The target is the minor capsid protein of a bacteriophage from Lysinibacillus, or possibly one domain of it.

Target sequence: MMSFFYGVLEHLKGIELLYAPLKFDLLDTSTESMCFRFIPVSPAKKMFDGEIKNVQFQVLTKSKNQDKAYTALCKIRDALELQNEAIQASDFKLIVCECYTEPSFVEKTSASEFIYTALFRAELEVI

Starting minibinder, the first reference: GLDREDLKLLPQIRRAIIYIRHSDSEEFRREFFENLRALMERRAAKGDGEAVRLLDELRAAFLEFLARRDEESYAAASAAYARARASN

The two are predicted to dock like this:
């Protein structure tokens, strides 16, 4: 649901938590980069009859400065969980966003760039 | 102030209000009252009487919403949540 990605992007940009453009799906070749990637989920069940959507996603940070990549992701995690009321669009309002995999090390690239990730789940009220 | 895990009680309280609007259930009623009580206890332990008062107003507004089940009382509960959240 692309409107959710744009809602997250605009919010994080507005509170100045991005040290690089938040790209969709892929970390680019820039030394300093950040991306948002949806994680596949089962279709929403009938209990709330199209009024609630479940999404999962990850945020990845990459930098030659290990502390920078980790710290930025921790701040993003806190904002997405606790400072998220501005995350909205014409077709949804955010109910809750939870980090279920805390910021953690992924790898050091051959170019000596450090990558961190955190995984989130969110529940959206469809409007 | 409260640590991150304590502050996460606020979104869970809001979540319960929203879900009960769509489908009233004992589970979401219990989630609301248990999380609200826990947050009130933690704010009281810190001596934050204003936060406790706003949370108590939220409880009253939620009880009114449960009784009336209309959009006006839902909006009032949502507004009481927003005021209580701003205090935390």
């Amino acid at each position: 649901m692309m409107s959710f990605f744009y809602g997250v992007l605009e919010h994080l940009k507005g509170i100045e938590l991005l040290y690089a453009p938040l790209k969709f799906d892929l970390l680019d070749t820039s030394t300093e980069s950040m991306c948002f990637r949806f994680i596949p989920v089962s279709p929403a069940k009938k209990m709330f009859d199209g009024e609630i959507k479940n999404v999962q996603f990850q945020v990845l940070t990459k930098s030659k400065n290990q502390d920078k990549a980790y710290t930025a992701l921790c701040k993003i995690r806190d904002a997405l969980e606790l400072q998220n009321e501005a995350i909205q669009a014409s077709d949804f309002k955010l109910i809750v966003c939870e980090c279920y995999t805390e910021p953690s090390f992924v790898e050091k690239t051959s170019a000596s760039e450090f990558i961190y990730t955190a995984l989130f789940r969110a529940e959206l009220e469809v409007i | 102030g409260l640590d991150r895990e304590d502050l996460k009680l606020l979104p869970q309280i809001r979540r319960a209000i929203i879900y009960i609007r769509h489908s009233d259930s004992e589970e979401f009623r219990r989630e609301f009252f248990e999380n609200l009580r826990a947050l009130m206890e933690r704010r009281a332990a810190k001596g934050d009487g204003e936060a406790v008062r706003l949370l108590d107003e939220l409880r009253a507004a939620f009880l009114e919403f449960l009784a009336r089940r209309d959009e006006e009382s839902y909006a009032a509960a949502s507004a009481a949540y927003a005021r209580a959240r701003a205090s935390n």

All structures and binding effects described here are computed, not measured.

Problem: How do Arg4Gln and Arg15Ser, both in the binder's first helix, affect binding?

Solution: This design is expected to be a much weaker binder than the reference. Arg4 forms salt bridges with the target's Asp78, Glu81 and Glu102, while Arg15 pairs with target Glu123 and lies against Ile95 and Val96. The variant cannot be placed reliably on the target. Losing positive charge beside these acidic residues is a likely cause, though the blame cannot be divided between the substitutions.

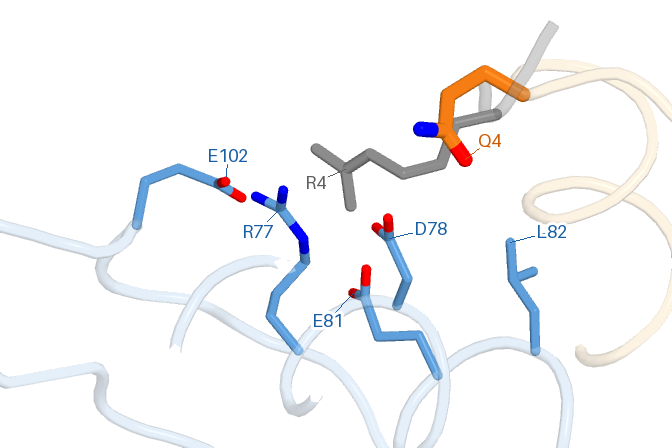
Arg4Gln laid onto the earlier pose near target Asp78, Glu81 and Glu102, with the old side chain gray, the new one orange and target residues blue. Here and below, any dashes link polar atoms that lie close in one sampled model; only those that persist from model to model count as bonds in the text.

Problem: What does Arg15Tyr do on its own?

Solution: A much weaker binder is expected, and again the pose is uncertain. Arginine can both lie across the target's Ile95 and Val96 and offer a charged tip to Glu123. Tyrosine is stiffer and uncharged, so it probably cannot do both jobs.

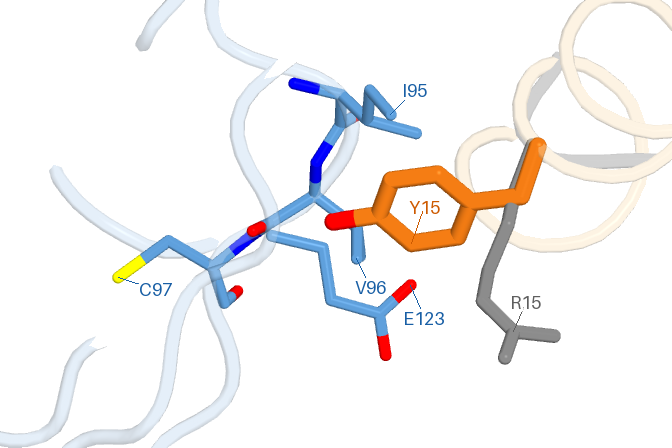
Arg15Tyr laid onto the earlier pose beside target Ile95, Val96 and Glu123.

Problem: How does the binder fare with Arg4His and Leu7Val, about a helical turn apart?

Solution: It is expected to be a weaker binder. His4 rests against target Leu82 but makes none of arginine's salt bridges. Val7 still touches Leu82, as leucine does, and binder Ile18 gains contact with target Glu125. The lost charge pairing seems the likelier cause, although the smaller valine may contribute.

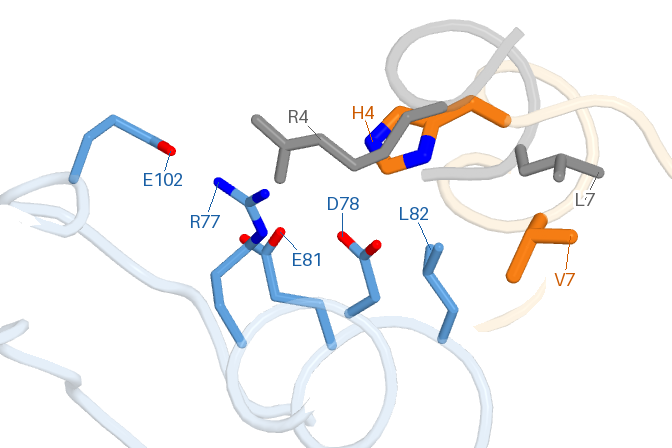
Arg4His and Leu7Val near target Asp78, Glu81, Leu82 and Glu102.

Problem: What follows from Ile20Ser, late in the first helix?

Solution: The design is expected to be a stronger binder and becomes the reference. Neither isoleucine nor the small, polar serine makes lasting contact with the target, so the contacts do not explain the gain. An indirect effect on how the helix sits is possible.

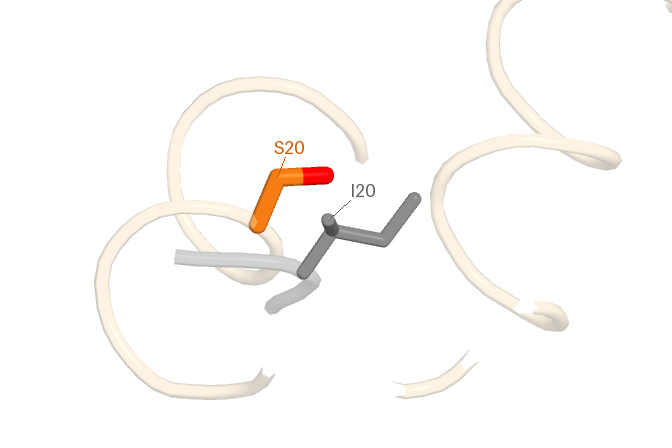
Ile20Ser, with no target residue close enough to be drawn.

Problem: What happens when Leu7Arg and Lys8Arg put neighboring arginines in the first helix?

Solution: Compared with the reference, a much weaker binder is expected. Arg7 still meets target Leu82, and Arg8 keeps lysine's salt bridge to target Glu81. Farther away, binder His22 stops packing against target Glu125. These small shifts hardly explain the loss, but a charged side chain may be a poor neighbor for the hydrophobic Leu82.

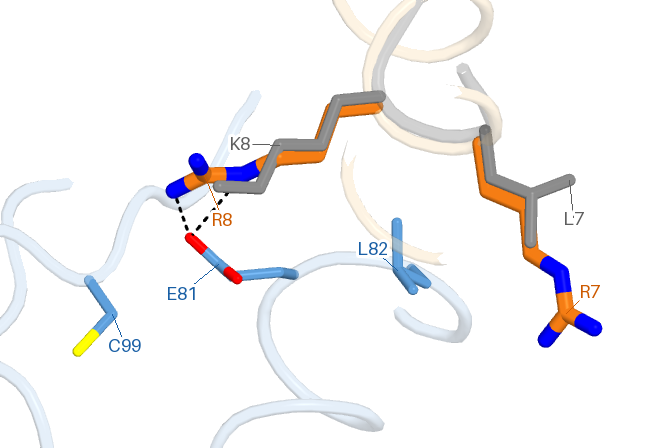
Leu7Arg and Lys8Arg beside target Glu81 and Leu82.

Problem: What is the effect of the hydrophobic substitutions Arg4Ile and Gln12Phe?

Solution: Together they are expected to make a much weaker binder. Ile4 trades the salt bridges for contact with target Leu82, and Phe12 trades a hydrogen bond to target Glu98 for contact with Val96. The binder also loses its contacts from Lys8 to Glu81 and Arg15 to Val96, along with His22's packing on Glu125. The new hydrophobic contacts apparently cannot repay these losses.

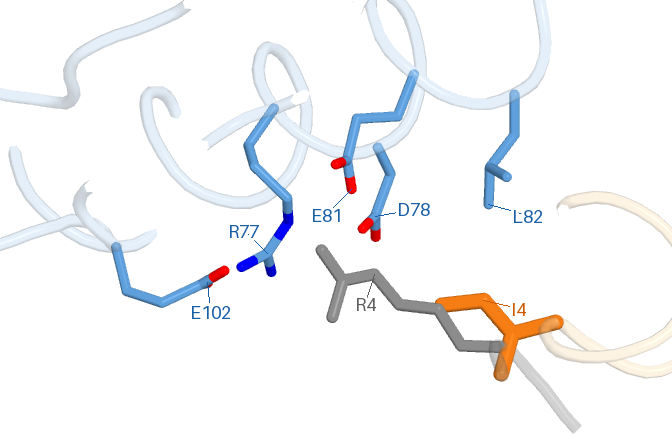
Arg4Ile near target Asp78, Glu81, Leu82 and Glu102.

Problem: How does Leu7His alone compare with the reference?

Solution: It is expected to be a much weaker binder. Histidine touches target Leu82 just as leucine does, so the mere presence of a contact does not explain the result. A polar ring probably matches that greasy side chain less well than another leucine.

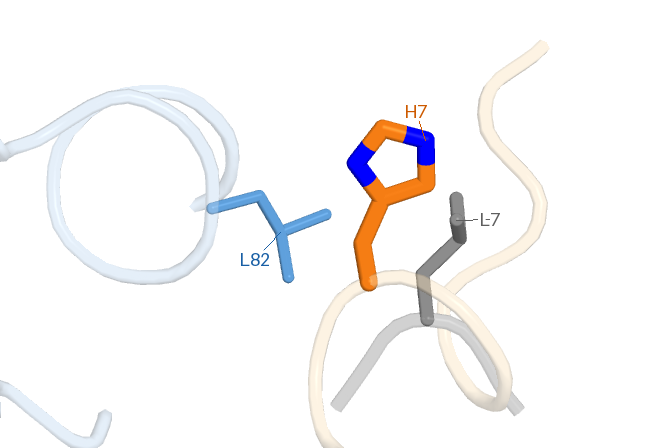
Leu7His next to target Leu82.

Problem: What if Leu7Arg is paired with Phe28Tyr in the second helix?

Solution: The expectation is a weaker binder. Arg7 stays against target Leu82, and Tyr28 preserves phenylalanine's contact with target Phe48. Binder Tyr19 picks up target Met47, but Arg15 loses Val96 and His22 no longer packs against Glu125. Position 7 is again suspect, though the tyrosine's own effect cannot be separated out.

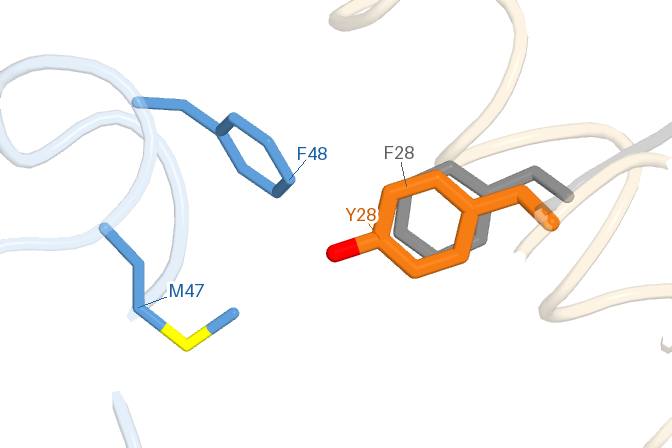
Phe28Tyr beside target Met47 and Phe48.

Problem: What does Arg4Asn do by itself?

Solution: A much weaker binder is expected. The short, neutral asparagine only grazes target Leu82. The salt bridges to Asp78, Glu81 and Glu102 disappear, as does binder Lys8's bridge to Glu81. This isolates position 4 and suggests that its reach and positive charge matter, even with the target's like-charged Arg77 nearby.

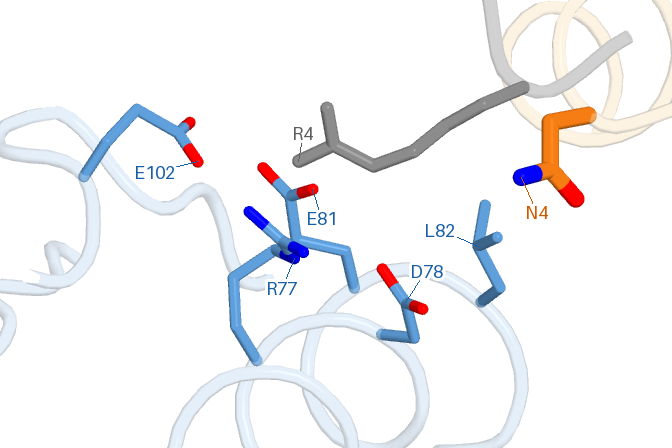
Arg4Asn near target Arg77, Asp78, Glu81, Leu82 and Glu102.

Problem: How do Arg21Ile and His22Ser, at the end of the first helix, change things?

Solution: This design is expected to be a much weaker binder. Arg21 forms a salt bridge with target Glu125, and His22 hydrogen-bonds to it while also fitting against Phe48 and Glu51. Ile21 has no persistent partner, and Ser22 just brushes target Asp49. This end of the helix appears to lose its grip, and either substitution could contribute.

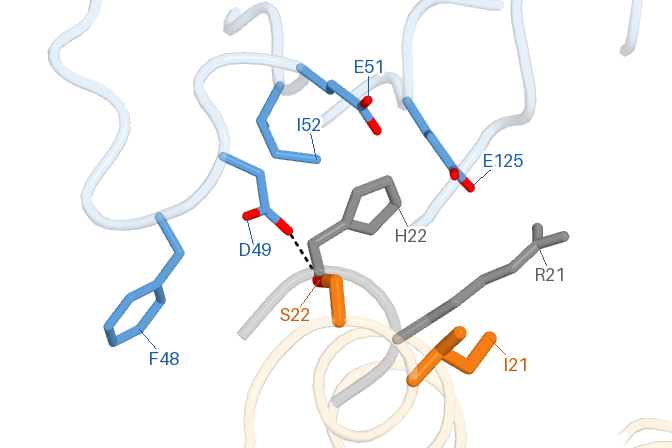
Arg21Ile and His22Ser near target Phe48, Asp49, Glu51 and Glu125.

Problem: What comes of Tyr19Arg together with Asp24Pro in the loop after the first helix?

Solution: The design is expected to bind about as well as the reference, which stays in place. Tyr19 sits against target Phe48, Ile52 and Ile95 and hydrogen-bonds to Glu123. Arginine keeps Ile52 and forms salt bridges with target Asp49 and Glu123, but binder His22, Ser23 and Phe28 all lose Phe48. Position 24 has no regular target contact in either form. The new charge pairs may roughly offset the lost packing.

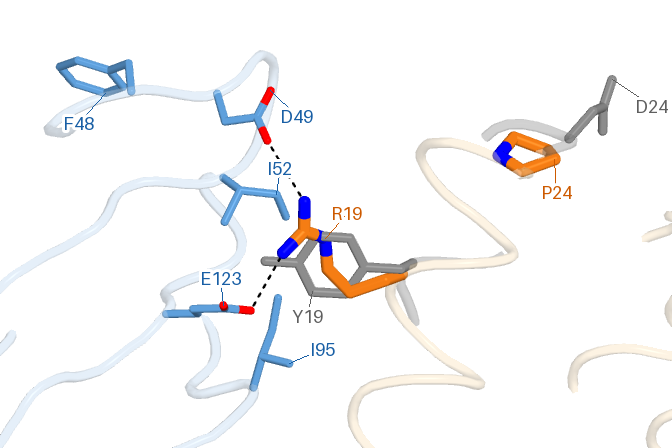
Tyr19Arg and Asp24Pro with target Phe48, Asp49, Ile52, Ile95 and Glu123.

Problem: What do Pro11Asn and Gln12Met do in the middle of the first helix?

Solution: They are expected to give a stronger binder, and both pass into the new reference. Pro11 only skims the target, whereas Asn11 hydrogen-bonds to the backbone of target Glu81. Met12 gives up the hydrogen bond to target Glu98 and finds no stable replacement. Binder Arg4 leaves target Arg77 and Glu102 and meets Leu82, while binder Arg14 moves away from the like-charged target Lys93. The new hydrogen bond and the removal of a helix-straining proline may both help, but neither substitution is tested alone.

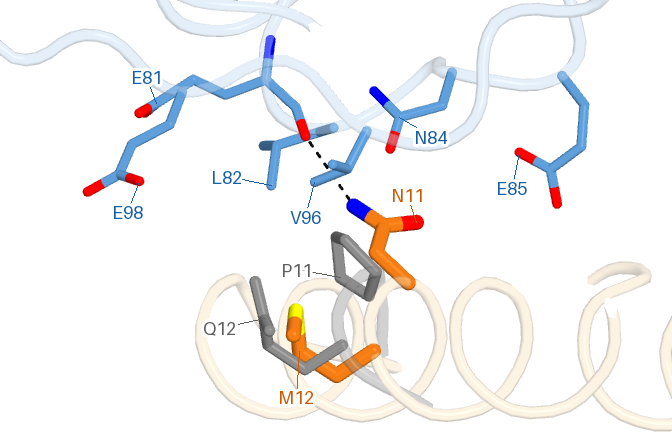
Pro11Asn and Gln12Met near target Glu81, Leu82, Val96 and Glu98.

Problem: How does the binder respond to Ser78Met and Tyr81Trp in its fourth helix?

Solution: A stronger binder is expected, so this design takes over as the reference. The binder's Trp81 lays its broad ring against target Glu85, replacing tyrosine's hydrogen bond, while position 78 has no consistent target contact before or after. Binder Arg21 shows its salt bridge to Glu125 again and His22 gains target Ile52, although binder Arg85 loses a hydrogen bond to the backbone of target Leu82. Better packing is a plausible reason, but the credit belongs to the pair.

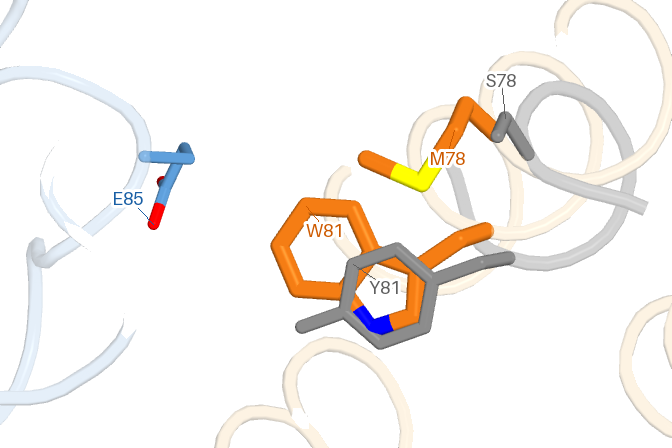
Ser78Met and Tyr81Trp in the binder, with target Glu85.

Problem: What is the result of Arg21Lys combined with Glu50Leu in the third helix?

Solution: This one is expected to be a weaker binder. Lysine retains the salt bridge to target Glu125, and position 50 has no lasting target contact either way. Binder His22 loses target Ile52, and binder Arg14 again approaches target Lys93. Lysine may hold this region less well than arginine, but an indirect effect of Leu50 is also possible.

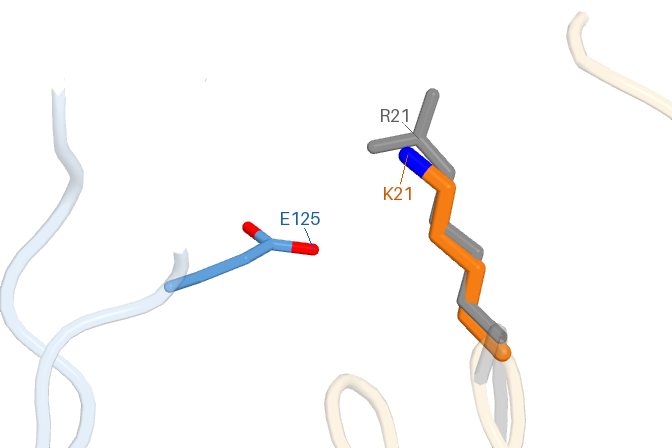
Arg21Lys beside target Glu125.

Problem: What does Arg21Met do on its own?

Solution: The prediction is a much weaker binder. Methionine is long but uncharged, and it loses the salt bridge to target Glu125 without finding another partner. Binder Ile18 also loses Glu125 and His22 loses Ile52, while Arg4 returns to target Arg77. Together with the isoleucine and lysine designs, this suggests that positive charge at position 21 helps seat its neighbors.

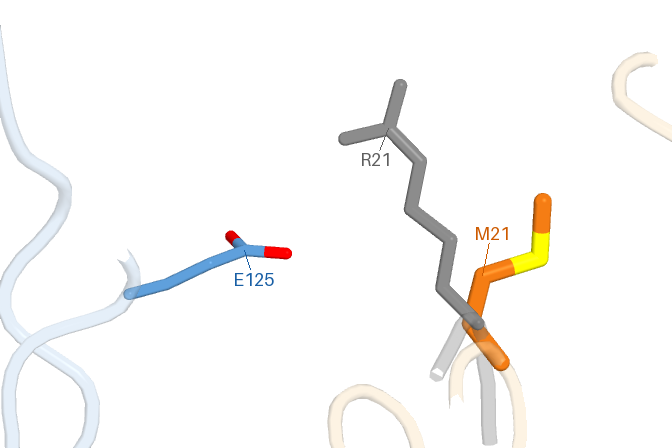
Arg21Met beside target Glu125.

Problem: How does the reference fare with Tyr19Glu?

Solution: It is expected to become a much weaker binder. Tyrosine's packing against target Phe48, Ile52 and Ile95 is lost, and its hydrogen bond to Glu123 gives way to neighboring negative charges. Binder His22 and Ser23 also part from Phe48. The arginine design loses Phe48 contacts too yet holds level, so repulsion without compensating salt bridges probably makes the difference.

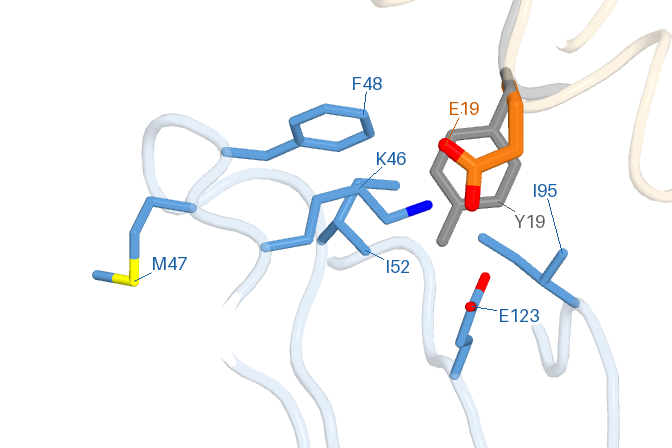
Tyr19Glu among target Phe48, Ile52, Ile95 and Glu123.

The best design overall carries Pro11Asn, Gln12Met, Ile20Ser, Ser78Met and Tyr81Trp. It is expected to be a much stronger binder than the starting design, and its interface is predicted with confidence.

Final sequence: GLDREDLKLLNMIRRAIIYSRHSDSEEFRREFFENLRALMERRAAKGDGEAVRLLDELRAAFLEFLARRDEESYAAAMAAWARARASN

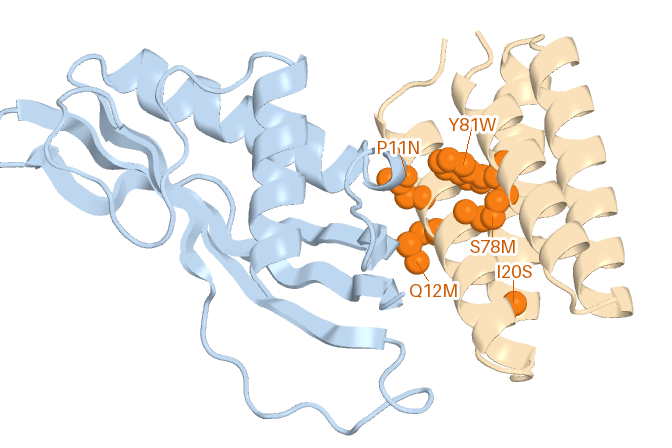
The final complex, with the target pale blue, the binder pale orange and side chains that differ from the start shown as orange spheres.

The predictions favor a binder whose first helix offers long, positive side chains to the target's acidic residues: Arg4 to Asp78 and Glu81, Arg15 to Glu123, and Arg21 to Glu125. Alongside them, they favor leucine at position 7 against target Leu82, and a hydrogen-bonding ring at position 19 against Phe48, Ile52, Ile95 and Glu123, although arginine there is tolerated when paired with Asp24Pro.

In the best model, binder Asn11 and Arg14 hydrogen-bond to the target backbone, Ile18 covers target Ile95, and His22 links target Phe48, Glu51, Ile52 and Glu125. Binder Ser23 and Phe28 add to the packing on Phe48, and the fourth helix meets target Glu85 through Trp81 and Arg85. Serine is favored at position 20, for reasons the contacts leave open. The predictions argue against neutral side chains at binder positions 4, 15 and 21, polar or charged ones at position 7, and a negative charge at position 19.